Substitutions in a minibinder against a bacterial CdiA-CT RNase A domain

The target is a bacterial CdiA-CT RNase A domain-containing protein.

Target sequence: MRNLNGTPTATEEGVLAFGSLPLWFIGGNAGATQAEAGTKLLEQTGQVTKGGIQLTKKTFGHTFTTHGDDMTNFLINRAKGSGMAQGQFLNNQKAAQFILDNVGKTANGAVNIPIPKGFPARVIMPDGIFKAATHIRLVPSGGGVKTAYPLIP

Starting binder sequence: QKYRIFYNLRKPNPSLEDKIESIKEFDGDELDVEKLSDEQINKLYEGMMAWFREKFGDNEEAINAFLEQ

Modelled complex:
Amino acid sequence: MRNLNGTPTATEEGVLAFGSLPLWFIGGNAGATQAEAGTKLLEQTGQVTKGGIQLTKKTFGHTFTTHGDDMTNFLINRAKGSGMAQGQFLNNQKAAQFILDNVGKTANGAVNIPIPKGFPARVIMPDGIFKAATHIRLVPSGGGVKTAYPLIP
Amino acid sequence: QKYRIFYNLRKPNPSLEDKIESIKEFDGDELDVEKLSDEQINKLYEGMMAWFREKFGDNEEAINAFLEQ
């Protein structure tokens, strides 16, 4: 499966192509997409050049490496092992936008901010049950957050 | 060692302290490990290591890149 640069193919019918991300190899930096492993790395790093928000640790701390939309099995195990519910974002770009829109509310420390119904976020209970999150907690650091995660206070 | 998680993926019998430090290395003090029993710490550690093995296999370069970002 040739990466998105798509060379030899039959061409246009969309099936194609995707491949994954290159550049770092794959894609984070293209609007394109690539082999499975590279695609995961791209999504995980948030190297999204399709006009998306850069998910850097300077701005977001460990928000997305811990609570990101690709961390399901990690968080299931963490909830089970810790006995504590674990929040997960189901769409990293929407989460990043929400955090940036609301980080000003952290001027006096961490806050729990209500989210609209249907926001792509959930809480994973220690027994493995998924519940809809009702809030996102922002824990400030510098000009961003050191972490943020969905919760049910 | 700056990335204890990486070191411990290849260590056959990490101590409880090694496990705690690996959990803290991943996400700081977000989990209050002092309130967890040894059994809970072991379970967390094993889940975390299993996740790293499943996601990255034996690809040390990918593990390092993930931890460096």
């Amino acid at each position: 499966m040739r990466n998105l640069n798509g060379t030899p193919t039959a061409t246009e019918e969309g099936v194609l192509a995707f491949g994954s991300l290159p550049l770092w190899f794959i894609g984070g930096n293209a609007g394109a997409t690539q082999a499975e492993a590279g695609t995961k790395l791209l999504e995980q790093t948030g190297q999204v050049t399709k006009g998306g928000i850069q998910l850097t640790k300077k701005t977001f701390g460990h928000t997305f490496t811990t609570h990101g939309d690709d961390m399901t099995n990690f968080l299931i195990n963490r909830a089970k092992g810790s006995g504590m519910a674990q929040g997960q974002f189901l769409n990293n770009q929407k989460a990043a936008q929400f955090i940036l829109d609301n980080v000003g509310k952290t001027a006096n420390g961490a806050v729990n901010i209500p989210i609209p119904k249907g926001f792509p976020a959930r809480v994973i209970m220690p027994d493995g049950i998924f519940k809809a999150a009702t809030h996102i907690r922002l824990v400030p650091s510098g000009g961003g957050v050191k972490t943020a995660y969905p919760l049910i206070p | 060692q700056k990335y204890r998680i990486f070191y411990n993926l290849r260590k056959p019998n990490p101590s409880l302290e090694d496990k705690i430090e690996s959990i803290k290395e991943f996400d700081g003090d977000e989990l209050d490990v002092e309130k967890l029993s040894d059994e809970q710490i072991n379970k967390l550690y094993e889940g975390m290591m299993a996740w790293f093995r499943e996601k990255f296999g034996d690809n040390e370069e990918a593990i390092n890149a993930f931890l460096e970002q």

The complex structures and the effects on binding described here are computed predictions, not measurements.

Round 1 makes D27L in helix 2 of the starting binder, and the predicted effect is strongly negative. D27 forms a salt bridge with target R78 and rests against target H62, whereas the leucine variant cannot be placed reliably on the target. Leucine is similar in size but uncharged, so the missing charge pair is a likely cause.

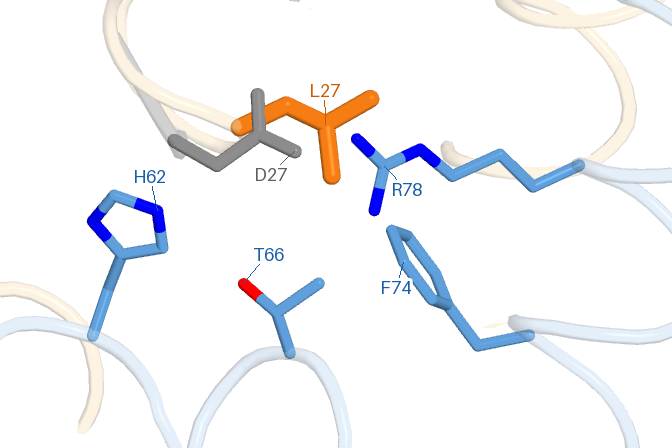
D27L overlaid on the starting pose, with the old side chain in gray, the new one in orange and target H62, T66, F74 and R78 in blue. Dashes in these pictures mark polar contacts in a single prediction; a bond that most other predictions lack is treated as absent in the text.

Round 2 tries D27E, also with a strongly negative predicted effect. Glutamate keeps the charge, yet no dependable complex emerges. Together with the leucine result, this suggests that pairing with target R78 takes both the charge and the short reach of aspartate.

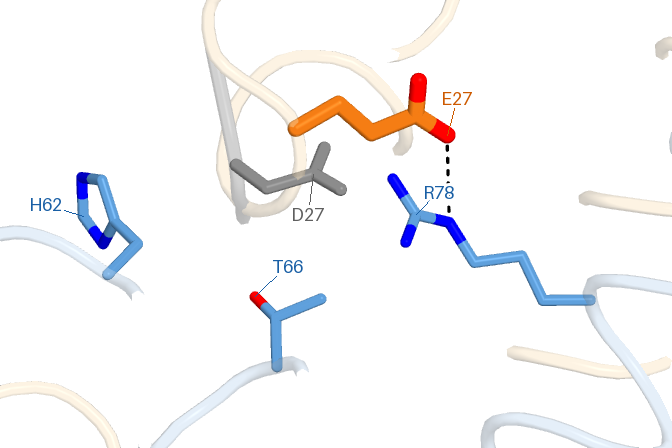
D27E beside target H62, T66 and R78.

In round 3, Q40N+K43L in helix 3 has a negative predicted effect relative to the parent, the best design so far. Q40 hydrogen bonds to the backbone of target S82 and K43 lies against target G81, while their replacements only graze this patch. Binder L31 gains contact with target S82 and M84, but binder F26 loses target T66 and binder D27 loses target H62. Shorter reach may be the problem at either substituted position.

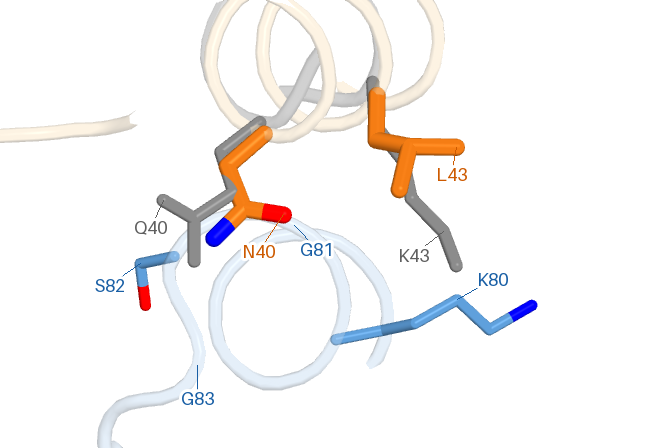
Q40N+K43L near target K80, G81, S82 and G83.

Round 4 introduces L31E in the loop after helix 2, and its predicted effect is strongly negative. L31 leans on target R78; with glutamate, the binder's placement becomes uncertain. Although an acid could pair with arginine, this spot seems to need a nonpolar surface, perhaps because binder D27 and E30 already bring negative charge to the same residue.

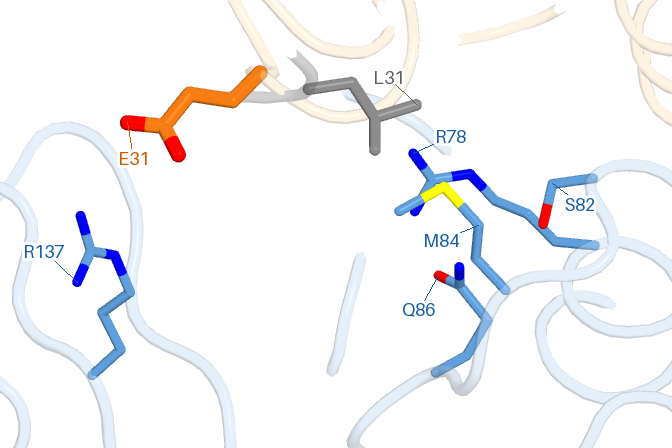
L31E among target R78, S82, M84, Q86 and R137.

The predicted effect of E30T, in round 5, is strongly negative. From the same loop, E30 hydrogen bonds to target H67 and T147, touches target Y149 and forms a salt bridge with target R78. The variant finds no convincing position, probably because short, neutral threonine cannot span this polar network.

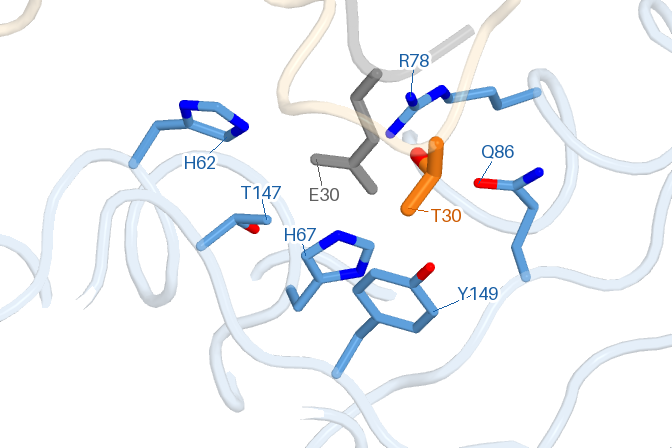
E30T overlaid on the parent's pose, with target H67, R78, T147 and Y149.

Round 6 combines L44I+F66Y, and the predicted effect is neutral, so the parent stays. In helix 3, I44 keeps the leucine's contacts with target G81 and S82 but loses target R78. In helix 4, Y66 still sits against target T65 and adds a hydrogen bond to its backbone. Binder L31 and K43 lose their contacts with target R78 and G81, respectively. The gain and the losses may cancel.

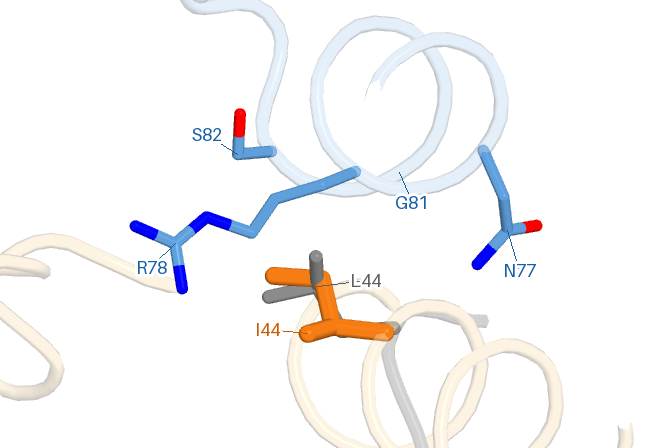
L44I facing target N77, R78, G81 and S82.

Round 7 tests E30W, for a strongly negative predicted effect. No reliable complex is modelled once the glutamate that links target H67, T147 and R78 is gone. With both a small polar residue and a large aromatic one faring badly, the position appears to depend on a carboxylate at the end of a flexible chain.

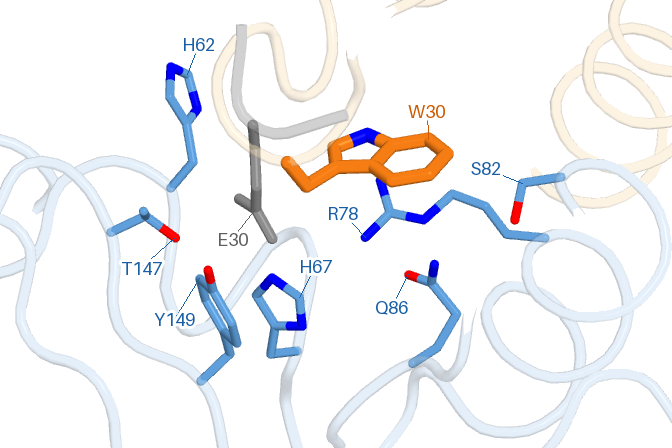
E30W among target H62, H67, R78, T147 and Y149.

For N13G+G47K in round 8, the predicted effect is strongly negative. Binder N13 lies in a loop with no persistent target contact, and G47, in helix 3, just brushes target N77. The variant has no well-defined placement. Lysine may crowd a close approach that glycine allows, or the new glycine may loosen the binder's loop; the pair does not separate these possibilities.

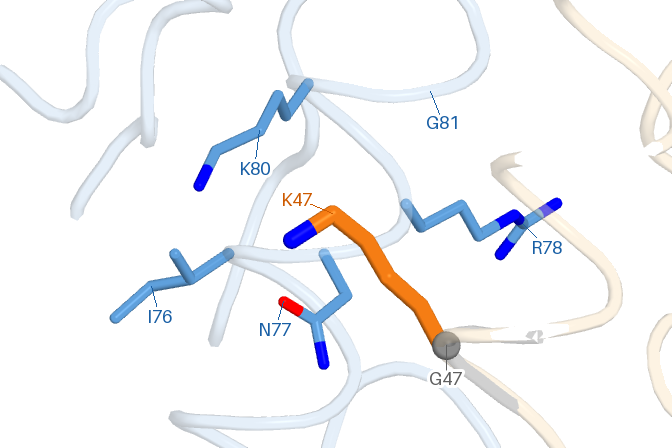
G47K overlaid on the parent's pose, near target I76, N77, R78, K80 and G81.

Round 9 makes D29N+E68W, and the predicted effect is positive, so both substitutions are carried forward. Loop residue D29 only grazes target K146, and N29 has no lasting target contact. Neither does position 68 in helix 4, before or after. Elsewhere, binder L31 gains target S82 and binder D27 loses target H62. These contacts do not explain the improvement, and neither substitution can be credited alone.

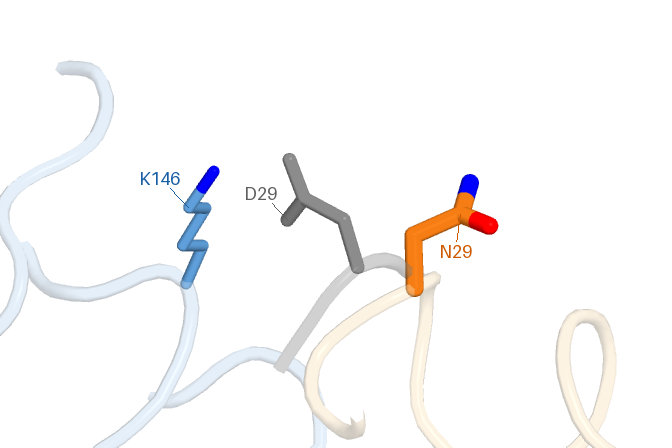
D29N beside target K146.

With L44S in round 10, the predicted effect is positive, and this design becomes the parent. Leucine lies against target R78, G81 and S82, whereas serine hydrogen bonds to the S82 backbone. The binder shifts: its L36 meets target M84, its Q40 settles against target S82, and its G47 backbone hydrogen bonds to target N77. It gives up a hydrogen bond from its F26 backbone to target H62 and the salt bridge from E30 to target R78. A small polar side chain plausibly lets helix 3 sit more snugly against the exposed backbone around target G81.

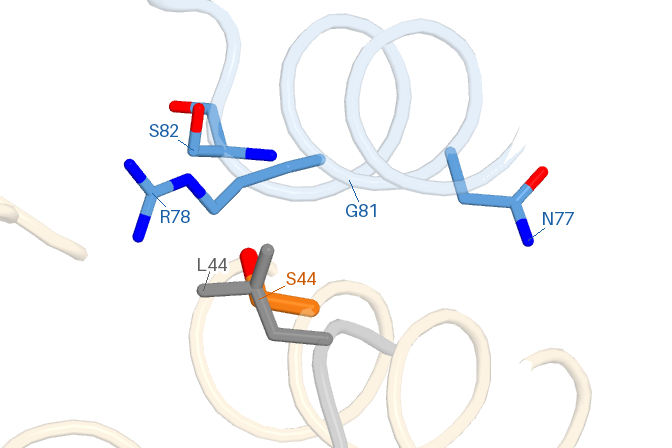
L44S facing target N77, R78, G81 and S82.

Round 11 applies Q40E+W51Q to helix 3 of the new parent, with a strongly negative predicted effect. Q40 bonds to the backbone of target S82, and W51 covers target M71, N73 and F74; the variant cannot be positioned with confidence. Glutamate lacks the amide's hydrogen bond donor and glutamine lacks the broad nonpolar face of tryptophan, so either change could be responsible.

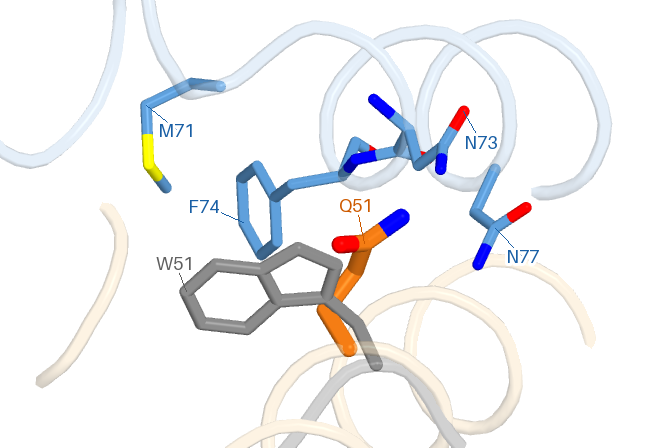
W51Q overlaid on the parent's pose, with target M71, N73, F74 and N77.

In round 12, F66E has a strongly negative predicted effect. The phenylalanine rests on target T65 and M71, but in the variant's shifted pose the glutamate only skims target G38 and L42. Binder F26 also loses target T66, although binder D27 gains packing against target R78. Putting a charge in place of the ring probably removes a nonpolar anchor for helix 4.

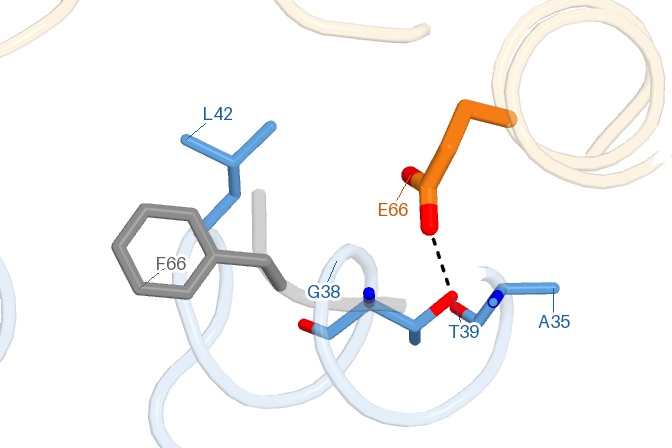
F66E with the parent overlaid on the variant's pose, near target A35, G38, T39 and L42.

Round 13 pairs Q40E+S44L, and the predicted effect is strongly negative. Both hydrogen bonds to the target S82 backbone disappear, leaving E40 against target G81 and L44 against target R78 and G81. The binder moves and recovers salt bridges from E30 to target R78 and from K55 to target D70, while L36 loses target M84 and G47 loses its bond to target N77. Undoing round 10 presumably accounts for part of the drop, and the restored salt bridges do not compensate.

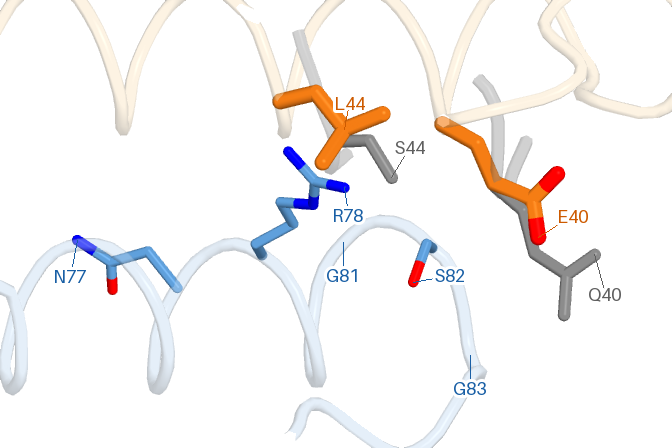
Q40E+S44L beside target N77, R78, G81, S82 and G83.

The predicted effect of F26I, in round 14, is strongly negative. From helix 2, F26 spans target T66 and F74, while isoleucine reaches only F74. The pose changes, bringing binder M48 against target R78. The aromatic ring appears to bridge the two target residues in a way that a shorter, branched side chain cannot.

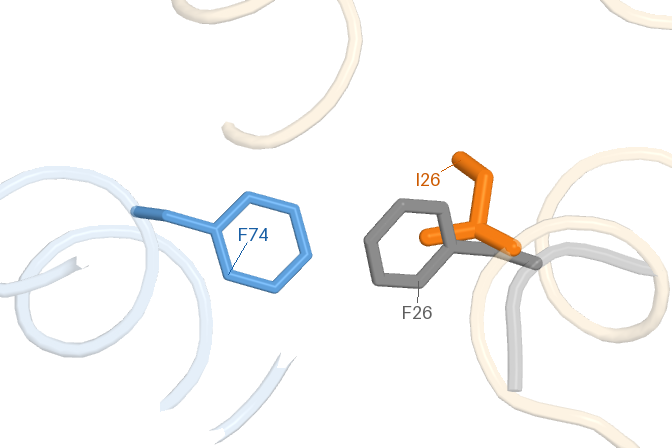
F26I with the parent overlaid on the variant's pose, beside target F74.

Round 15 tries L67F in helix 4; the predicted effect is neutral, and the substitution is not kept. L67 makes only glancing contact with target K57, and in a shifted pose F67 hydrogen bonds to it. That bond uses the binder's backbone, so the ring itself seems to add little.

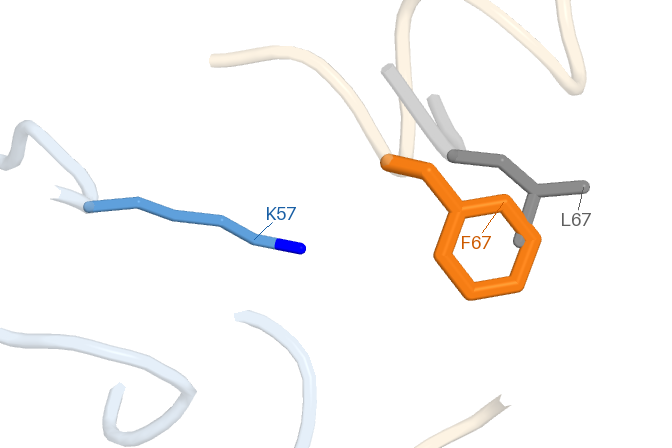
L67F with the parent overlaid on the variant's pose, beside target K57.

Q40N+F66Y, in round 16, gives a strongly negative predicted effect. In the parent, Q40 bonds to the target S82 backbone and F66 lies on target T65 and M71, but the variant yields no trustworthy complex. Asparagine may be too short to keep the bond, as round 3 suggests, though this pair alone cannot apportion the loss.

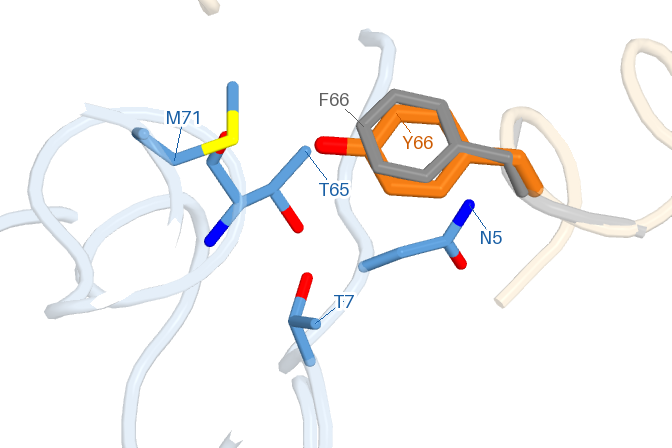
F66Y overlaid on the parent's pose, with target N5, T7, T65 and M71.

Round 17 makes L36Y+L67R, and the predicted effect is strongly negative. Loop residue L36 fits against target S82 and M84, and L67 sits at the edge of target K57. The variant's placement is unresolved. Tyrosine may be too bulky for its spot, or arginine may be repelled by the target lysine; neither is tested alone.

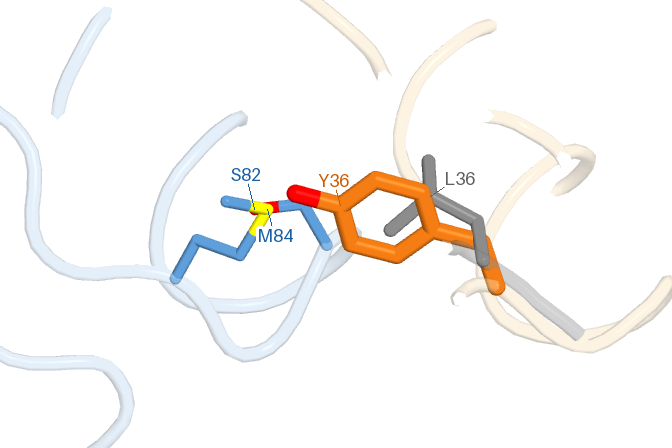
L36Y overlaid on the parent's pose, with target S82 and M84.

Round 18 tests F66Y by itself, with a negative predicted effect. Tyrosine keeps the contacts with target T65 and M71 and adds a hydrogen bond to the T65 backbone. The binder shifts, gaining a bond between the backbones of its Q69 and target K57 but losing the one from G47 to target N77. Accommodating the hydroxyl may cost helix 3 some of its fit. The drop is smaller than in round 16, which suggests that Q40N adds harm there.

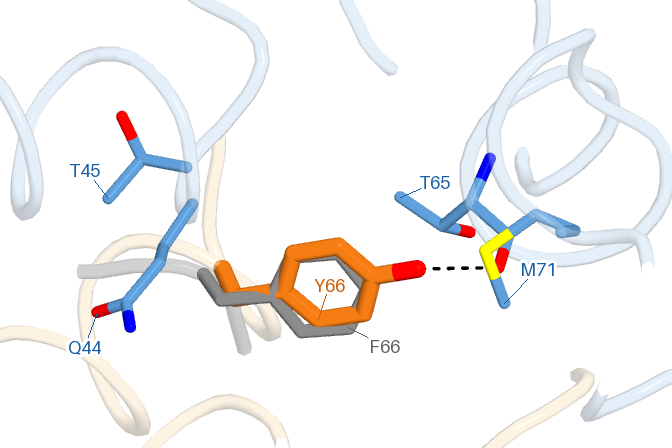
F66Y with the parent overlaid on the variant's pose, near target Q44, T45, T65 and M71.

The best design overall carries D29N+L44S+E68W, and the predicted effect relative to the start is strongly positive, with a confidently modelled interface.

Final binder sequence: QKYRIFYNLRKPNPSLEDKIESIKEFDGNELDVEKLSDEQINKSYEGMMAWFREKFGDNEEAINAFLWQ

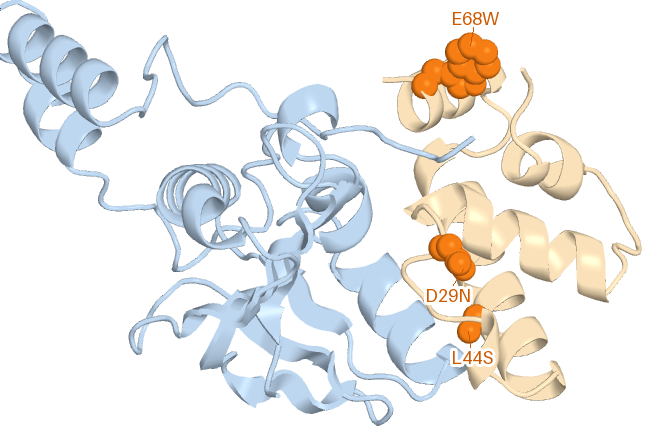
The whole final complex, with the target in pale blue, the binder in pale orange and the side chains that differ from the start as orange spheres.

The predictions favor a binder with two precisely placed acids: aspartate at 27 to pair with target R78, and glutamate at 30 to reach target H67, T147 and Y149. Around them they favor nonpolar surfaces, with binder F26, M48, W51 and F66 covering target T65, T66, M71, N73 and F74, and binder L31 and L36 lying along target R78, S82 and M84. Single substitutions support the choices at 26, 27, 30, 31 and 66, while the rest are inferred from contacts or paired changes.

Along helix 3, the predictions favor a close, hydrogen-bonded fit, with Q40 and a small serine at 44 engaging the target S82 backbone, and G47 approaching target N77. Serine at 44 is the only gain traced to a single substitution. The predictions argue against replacing either acid, putting negative charge at 31 or 66, or trading the ring at 26 for a branched side chain, and, less certainly, against altering Q40 or adding bulk at 36 and 47. An extra hydrogen bond or salt bridge is not expected to help if it unsettles the fit of helix 3.